# Fitting a minibinder to the helical face of ribonuclease VapC

The surface this binder covers is a mostly helical patch of the bacterial ribonuclease VapC, where phenylalanines, tyrosines and an isoleucine lie among charged and polar side chains. The binder, 81 residues long, meets it with its third and fourth helices.

Target sequence: MENRRILIDTSILIDYYRKKDKEKTLLYKLIQNYKLSISTITEFEYIVGFQNKDLDFGYSFLKFVEILDFDSNCVRVSRRIYNDLKKENKLIELPDIFIAATALSNNLKLATFNIQHFERIKELNLIKSL

Starting binder: MLEYMLEKGFSKEEILAAVRARVERLLKERKDEIQRDGFYINMANLERIEKEGKELTPDQIQTLRDIVEFLQMVEESLKAQ

Backbone model:
């Protein structure tokens, strides 16, 4: 209960920063209930969005999340996902495959707004609602 | 303030109340959009910690330290103005 972990992607972060009512965002509700993690792919996508003057505050958020490395096991899982999707003619963008592989390699559910892509990966557990 | 309260054995409720009060006070003083976003993340983390049992765990204490570090960054930026 106290150590419930989930993976989020960049779409969750974009939604939070774009909305004025922060307390109504999915990110806010997720932080209230879970310990969040991100892949290093999401870390990159997040950090490149900051100008130098704001970078210290960008990094302060990363202290509240567990950053999960994209290691050799993630590569093997990514290859399996890629081949399965290609065989079915349902291929999605490589960064999304890498994020899904990170979730599967760590036995985590994924929270994302990009449902259309990620639901093609049938072993992946998506958080659809709180 | 946080390290003092931890050393002196203040309750979880007292510590969370003190940190929350500091977060809310500084949020009212800051209108920078990125700093404001950080305050709401801090509030969400405090709400999670409050729900998670009666005692602070080492992970929860580290989260509180990270919140205090954020608040110090905001306070330092106010002095530079």
């Amino acid at each position: 209960m106290e150590n419930r972990r989930i993976l989020i992607d960049t779409s969750i972060l974009i939604d939070y920063y774009r909305k004025k009512d922060k307390e109504k965002t999915l990110l806010y509700k997720l932080i209230q209930n879970y310990k969040l993690s991100i892949s290093t792919i999401t870390e990159f996508e997040y950090i490149v969005g900051f100008q130098n003057k704001d970078l210290d505050f960008g990094y302060s958020f990363l202290k509240f999340v567990e950053i999960l490395d994209f290691d050799s096991n993630c590569v093997r899982v990514s290859r399996r996902i890629y081949n399965d999707l290609k065989k079915e003619n349902k291929l999605i963008e490589l960064p999304d495959i890498f994020i899904a592989a990170t979730a599967l390699s760590n036995n985590l559910k994924l929270a994302t707004f990009n449902i259309q892509h990620f639901e093609r990966i049938k072993e992946l557990n998506l958080i659809k609602s709180l | 303030m946080l390290e003092y309260m931890l050393e002196k054995g203040f309750s979880k409720e007292e510590i969370l109340a003190a940190v929350r009060a500091r977060v809310e006070r500084l949020l009212k003083e800051r209108k920078d959009e990125i700093q404001r976003d950080g305050f709401y993340i801090n509030m969400a983390n405090l709400e999670r910690i409050e729900k998670e049992g009666k005692e602070l765990t080492p992970d929860q204490i580290q989260t509180l330290r990270d919140i205090v570090e954020f608040l110090q960054m905001v306070e330092e930026s106010l002095k530079a103005q």

All the structures here are computed, and the effect of each replacement is judged from the predicted interface rather than measured. Each trial alters the current lead, which at first is the starting binder.

## Along binder helices 3 and 4

Trial 1. Binder Ile67, on helix 4, rests against the target's Phe64. What does Ile67→Trp do?

Result: The variant is predicted to bind far worse, with no reliable placement on the target. The bulky indole probably cannot fit where isoleucine sits.

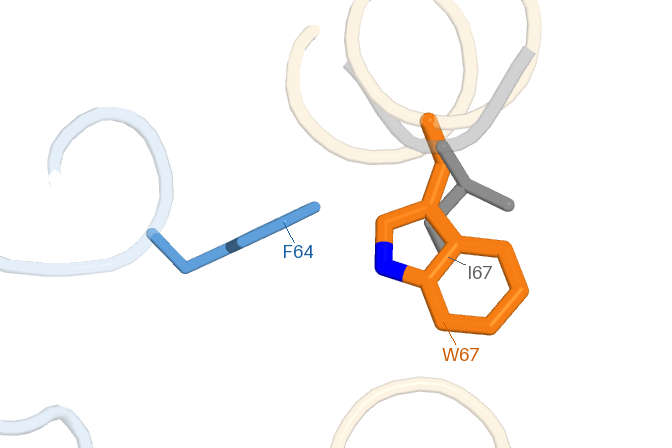
Ile67→Trp beside target Phe64, overlaid on the earlier pose, with the old side chain gray, the new one orange and the target's residue blue. These views use one predicted model apiece and draw its polar contacts as dashes; the text counts only contacts that most of the models share.

Trial 2. Binder Asp37 touches target Tyr16 and Tyr17, has a backbone hydrogen bond to Tyr16 and forms a salt bridge with Lys22. Binder Asp66 lies against target Lys63 and Phe64. How do Asp37→Ser and Asp66→His fare together?

Result: The pair is predicted to bind better, and both replacements enter the current lead. Ser37 trades the salt bridge for a hydrogen bond to Lys22 and keeps the other contacts, while His66 has the same neighbors as the aspartate. Binder Glu33 now pairs with target Lys22, and binder Ile41 gains a backbone hydrogen bond to target Tyr16, though binder Asp32 nears the like-charged target Asp54. Helix 3 may be seated better, but this trial cannot divide the credit.

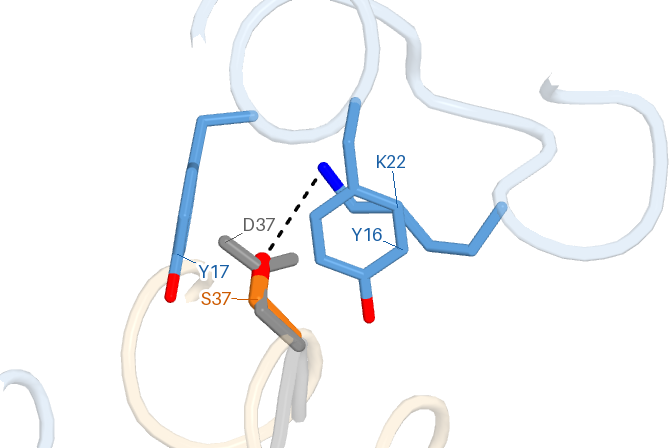
Asp37→Ser with target Tyr16, Tyr17 and Lys22.

Trial 3. On helix 4, binder Phe70 meets the target's Phe57. What happens with Phe70→Leu?

Result: Predicted binding is far worse, and no dependable complex emerges. Leucine is still hydrophobic, which suggests that this contact needs the broad, flat face of a ring.

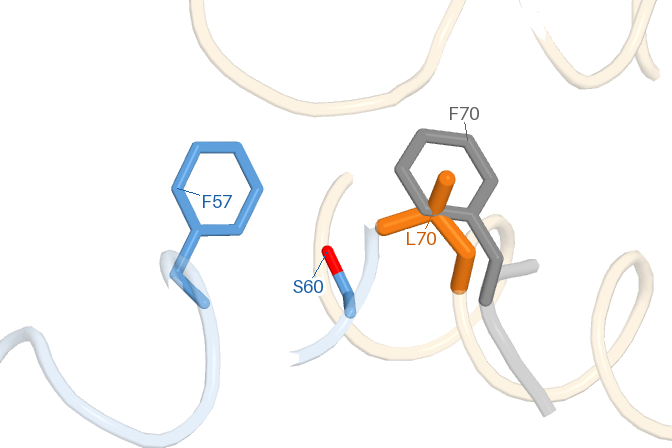
Phe70→Leu with target Phe57 and Ser60.

## Helix 3 and the target's tyrosines

Trial 4. Binder Gln35 leans on target Phe57, and binder Tyr40 spans target Lys22, Glu23 and Tyr28. What comes of Gln35→Asp with Tyr40→Val?

Result: This combination is predicted to bind much worse, leaving the binder's position uncertain. Both new side chains are shorter and less suited to a helix, so either could be responsible.

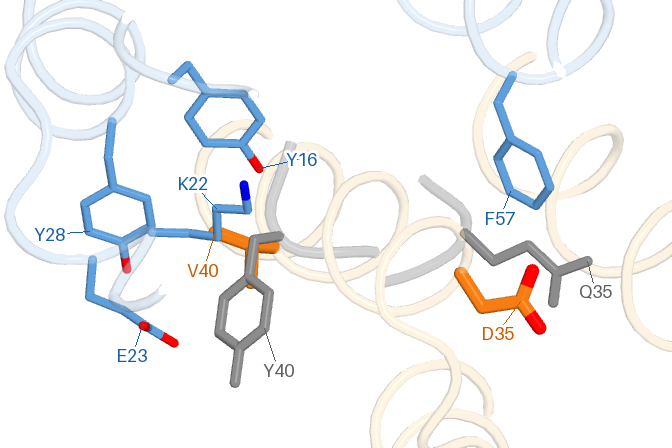
Tyr40→Val and Gln35→Asp with target Tyr16, Lys22, Glu23, Tyr28 and Phe57.

Trial 5. With binder Gln35 still on target Phe57, and binder Ser37 against target Tyr16, Tyr17 and Lys22, what do Gln35→Val and Ser37→Trp bring?

Result: Binding is expected to be far worse, and the contacts cannot be read reliably. Tryptophan may crowd serine's small niche, or valine may weaken the helix; the two effects are not separated.

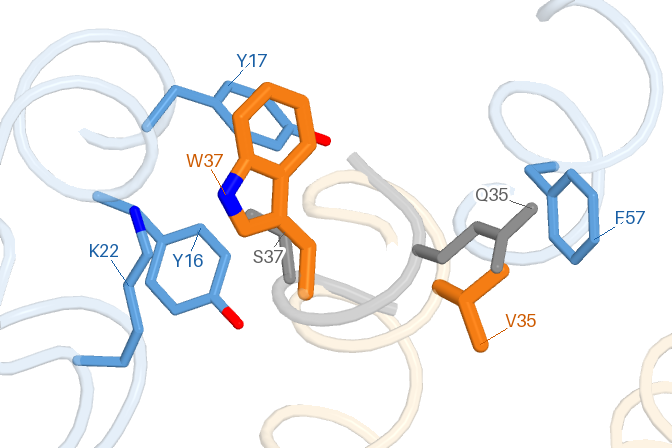
Ser37→Trp and Gln35→Val with target Tyr16, Tyr17, Lys22 and Phe57.

Trial 6. Binder Arg48 hydrogen-bonds to the backbone of target Ile31 and lies along Gln32. How does Arg48→Tyr compare?

Result: It is predicted to bind far worse, without a well-defined bound arrangement. A rigid phenol probably cannot reach that backbone as the flexible arginine does.

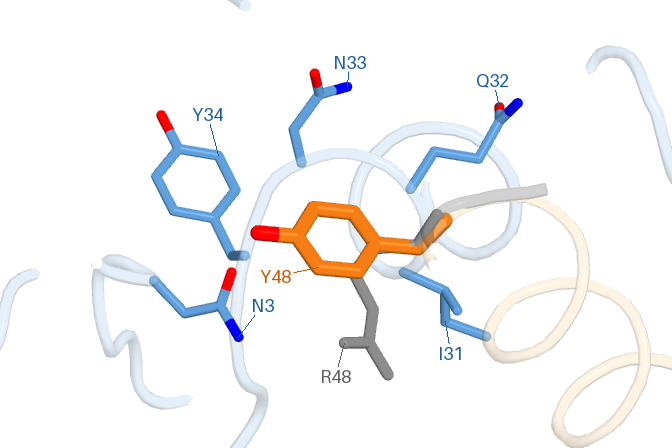
Arg48→Tyr on the earlier pose, near target Ile31, Gln32, Asn33 and Tyr34.

Trial 7. Binder Tyr40 still covers target Lys22, Glu23 and Tyr28. What is the effect of Tyr40→Leu alone?

Result: The leucine variant is predicted to bind much worse and has no trustworthy docking position. The likely cost is the ring's reach across these neighbors, perhaps along with its hydroxyl.

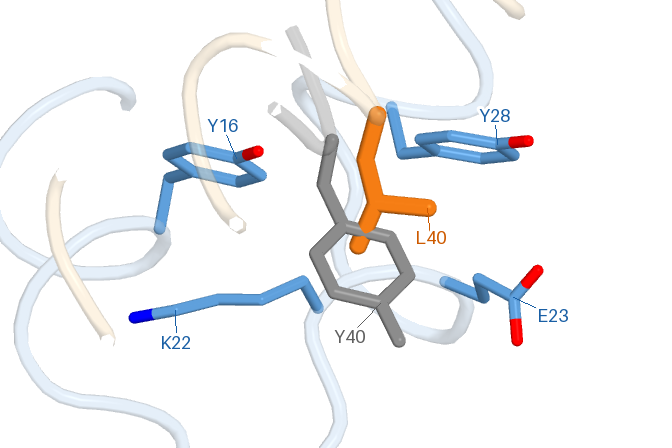
Tyr40→Leu with target Tyr16, Lys22, Glu23 and Tyr28.

Trial 8. At the end of helix 3, binder Lys51 only grazes target Gln32 and Asn33. What follows from Lys51→Tyr?

Result: The design is predicted to bind far worse, and its placement becomes unreliable. Such light contact does not explain so large a loss.

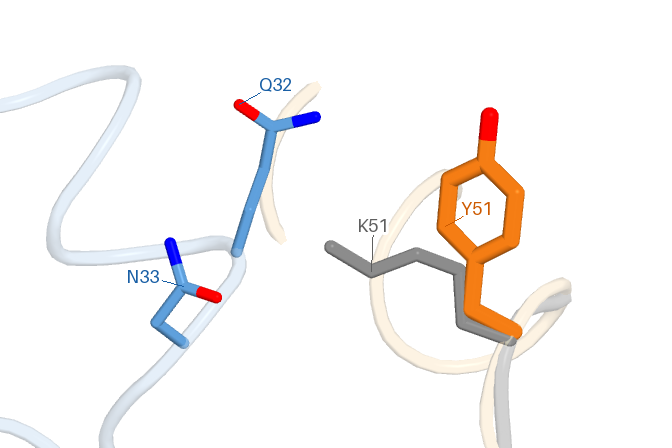
Lys51→Tyr on the earlier pose, near target Gln32 and Asn33.

Trial 9. Binder Tyr40 contacts target Lys22, Glu23 and Tyr28, while binder Asn45 sits against target Ile31 and Phe64. How do Tyr40→Phe and Asn45→Arg turn out?

Result: Together they are predicted to bind far worse, with no convincing complex. Arginine may force a charge against hydrophobic surface, but the missing tyrosine hydroxyl could also matter.

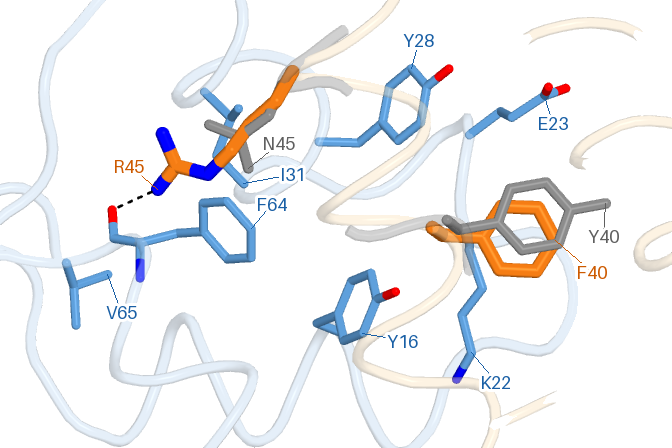
Tyr40→Phe and Asn45→Arg with target Lys22, Glu23, Tyr28, Ile31 and Phe64.

Trial 10. Early in helix 3, binder Gln35 touches target Phe57. What does Gln35→Pro change?

Result: Computed binding is much worse, and the bound geometry is unclear. Proline lacks a backbone amide hydrogen and may distort the helix. Aspartate and valine, tried here in pairs, are also poorer helix formers than glutamine, and all three have less reach.

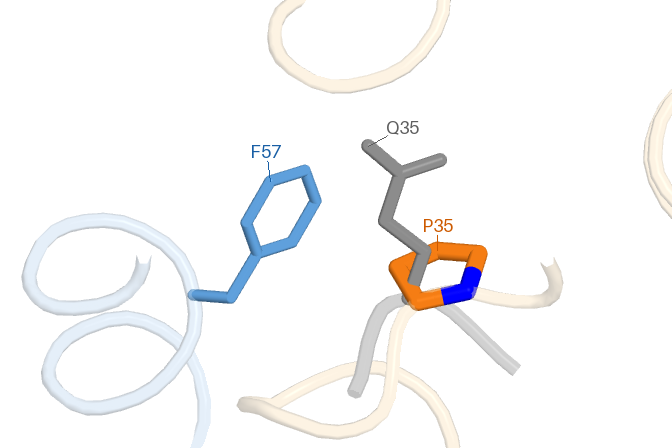
Gln35→Pro on the earlier pose, beside target Phe57.

## Around the target's Gln32

Trial 11. Binder Glu47 hydrogen-bonds to target Tyr28 and Gln32 and rests against the latter. What happens when Glu47→Asp shortens it by one carbon?

Result: This variant is predicted to bind far better and becomes the current lead. Asp47 keeps only the hydrogen bond to Gln32, while binder Arg48 gains contact with target Asn33 and Tyr34. Binder Glu33 loses its salt bridge to target Lys22, and binder Asn42 and Asn45 leave target Phe64. The shorter acid may let this end of the helix settle closer, although the mixed contact changes do not fully explain the gain.

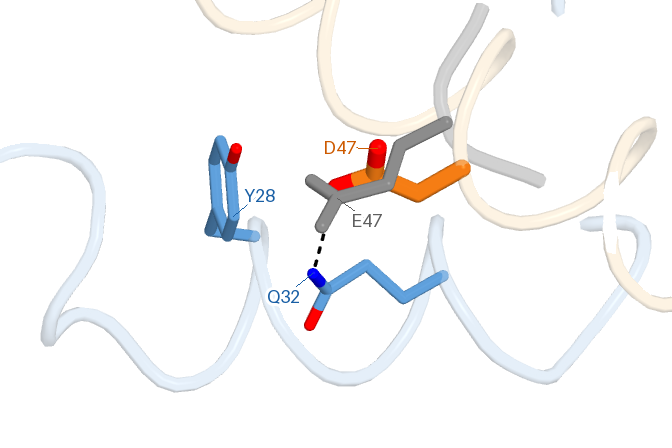
Glu47→Asp with target Tyr28 and Gln32.

Trial 12. Binder Asp47 bonds to target Gln32. Next to it, Arg48 runs along the target from Ile31 to the like-charged Lys35, hydrogen-bonding to the backbones of Ile31 and Tyr34. Where do Asp47→Pro and Arg48→Trp leave the design?

Result: It is predicted to bind far worse and cannot be placed with assurance. Proline may kink the helix, and tryptophan is unlikely to reproduce arginine's hydrogen bonds. Either could be enough.

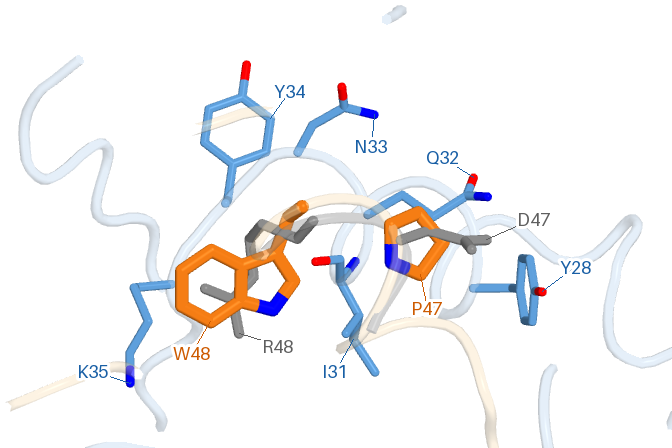
Arg48→Trp and Asp47→Pro on the earlier pose, with target Tyr28 and Ile31 through Lys35.

## Behind the contact surface

Trial 13. Binder Phe39 is on helix 3 but makes no consistent contact with the target. How does Phe39→Leu fare?

Result: Predicted binding is better, so Leu39 joins the current lead. It has no lasting target contact either. Binder Phe70 gains target Ser60, while binder Arg48 and Val74 lose target Asn33 and Phe57, respectively. A shift in the binder's own packing is plausible, but the contacts offer no clear explanation.

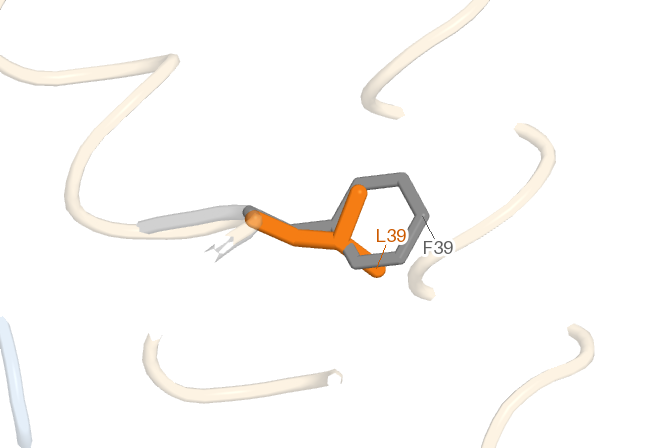
Phe39→Leu, with no target residue close enough to draw.

Trial 14. Binder Val23, on helix 2, also has no regular partner on the target. What does Val23→Thr do?

Result: The variant is predicted to bind about as well, and Val23 stays. Threonine has a similar shape and likewise stays out of the interface, which probably explains the tolerance.

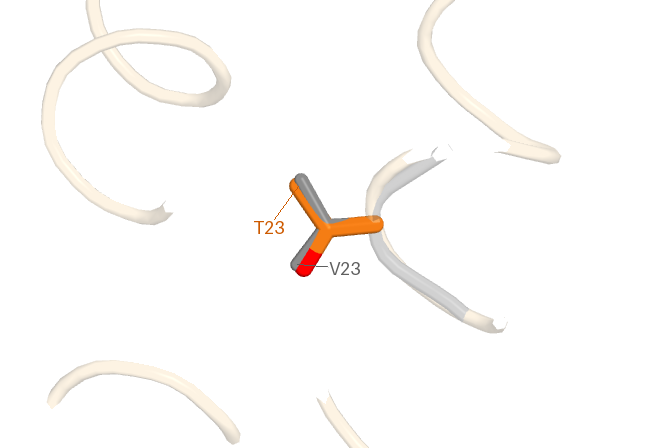
Val23→Thr, with no target residue near enough to show.

## Around the target's Phe57, Phe64 and Ile31

Trial 15. Binder Phe70 now lies against target Phe57 and Ser60. What comes of adding a hydroxyl through Phe70→Tyr?

Result: Predicted binding is essentially unchanged, and the current lead keeps Phe70. Tyrosine holds both contacts, though binder Ile34 loses touch with target Phe57. Set beside the leucine trial, this suggests that the aromatic ring is what counts.

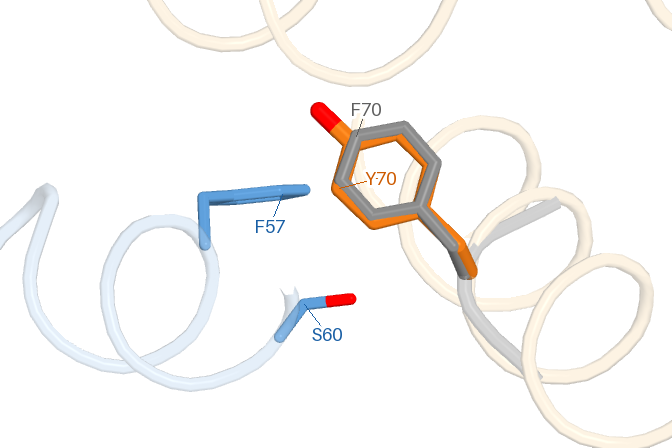
Phe70→Tyr with target Phe57 and Ser60.

Trial 16. Binder His66 contacts target Lys63 and Phe64. What happens when His66→Asp restores the starting residue?

Result: With aspartate the design is predicted to bind worse, so His66 stays. Asp66 touches the same two residues; elsewhere, binder Asn45 regains target Phe64 and binder Lys51 loses a hydrogen bond to the backbone of target Gln32. Histidine may suit the neighboring phenyl ring better than a carboxylate does, despite the nearby lysine. This supports a contribution from His66 in trial 2, while Ser37 remains untested alone.

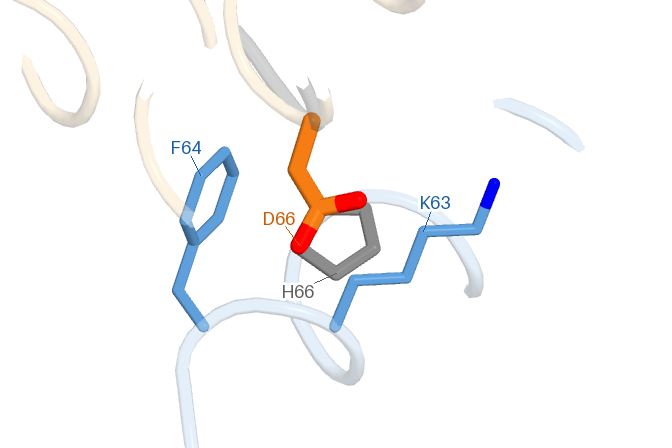
His66→Asp with target Lys63 and Phe64.

Trial 17. In the middle of helix 3, binder Ala44 faces target Tyr28 and Ile31. How does Ala44→Tyr compare?

Result: It is predicted to bind far worse, and Ala44 stays. Tyrosine keeps both neighbors, reaches target Gln32 and hydrogen-bonds to the backbone of Ile31. Binder Glu33 and Arg36 also pick up target Lys20, and binder Asn45 meets target Phe64. However, binder Tyr40 leaves target Tyr28, and binder Ile41 and Asn45 leave target Ile31. The large ring probably wedges the helix out of its close fit, at a cost the added contacts do not repay.

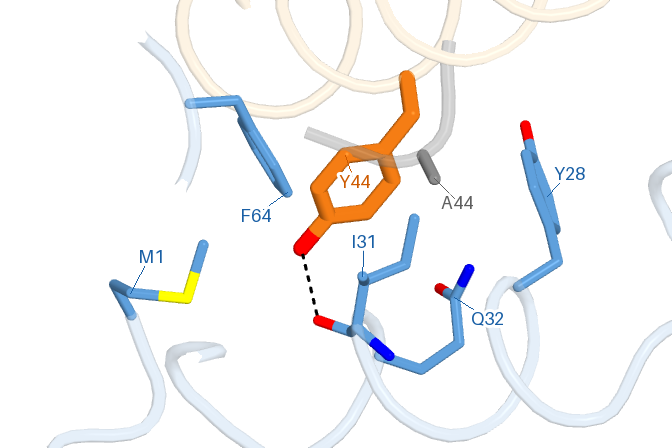
Ala44→Tyr with target Met1, Tyr28, Ile31, Gln32 and Phe64.

## The whole interface

The best design of the series carries Asp37→Ser, Phe39→Leu, Glu47→Asp and Asp66→His, and is predicted to bind far better than the start, with a confidently modelled interface.

Final binder: MLEYMLEKGFSKEEILAAVRARVERLLKERKDEIQRSGLYINMANLDRIEKEGKELTPDQIQTLRHIVEFLQMVEESLKAQ

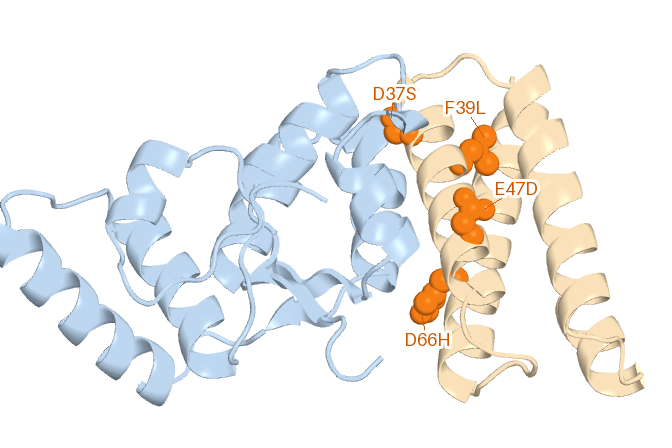
The final complex, with the target pale blue, the binder pale orange and side chains that differ from the start as orange spheres.

The predictions favor a binder that covers VapC's hydrophobic patch with closely fitted side chains. On helix 4, that means phenylalanine or tyrosine at 70 against target Phe57, with isoleucine rather than tryptophan at 67 and histidine rather than aspartate at 66 against target Phe64. On helix 3, they favor tyrosine at 40 and a small residue at 44 over target Tyr28. Binder Ile41, never varied, bridges target Tyr16, Ile31, Phe61 and Phe64.

At the polar edge, the predictions favor a short acid at binder position 47 for target Gln32, with arginine at 48 and lysine at 51 reaching the target's backbone. Serine at 37 fits beside target Tyr16 and Lys22, and leucine at 39 seems to help indirectly. Binder Asp59 and Glu69 form salt bridges with target Lys35 and Lys63, though their value is untested.

The replacements to avoid, by these predictions, are bulky aromatics at binder positions 44, 48, 51 and 67, leucine in place of the rings at 40 and 70, and proline in helix 3.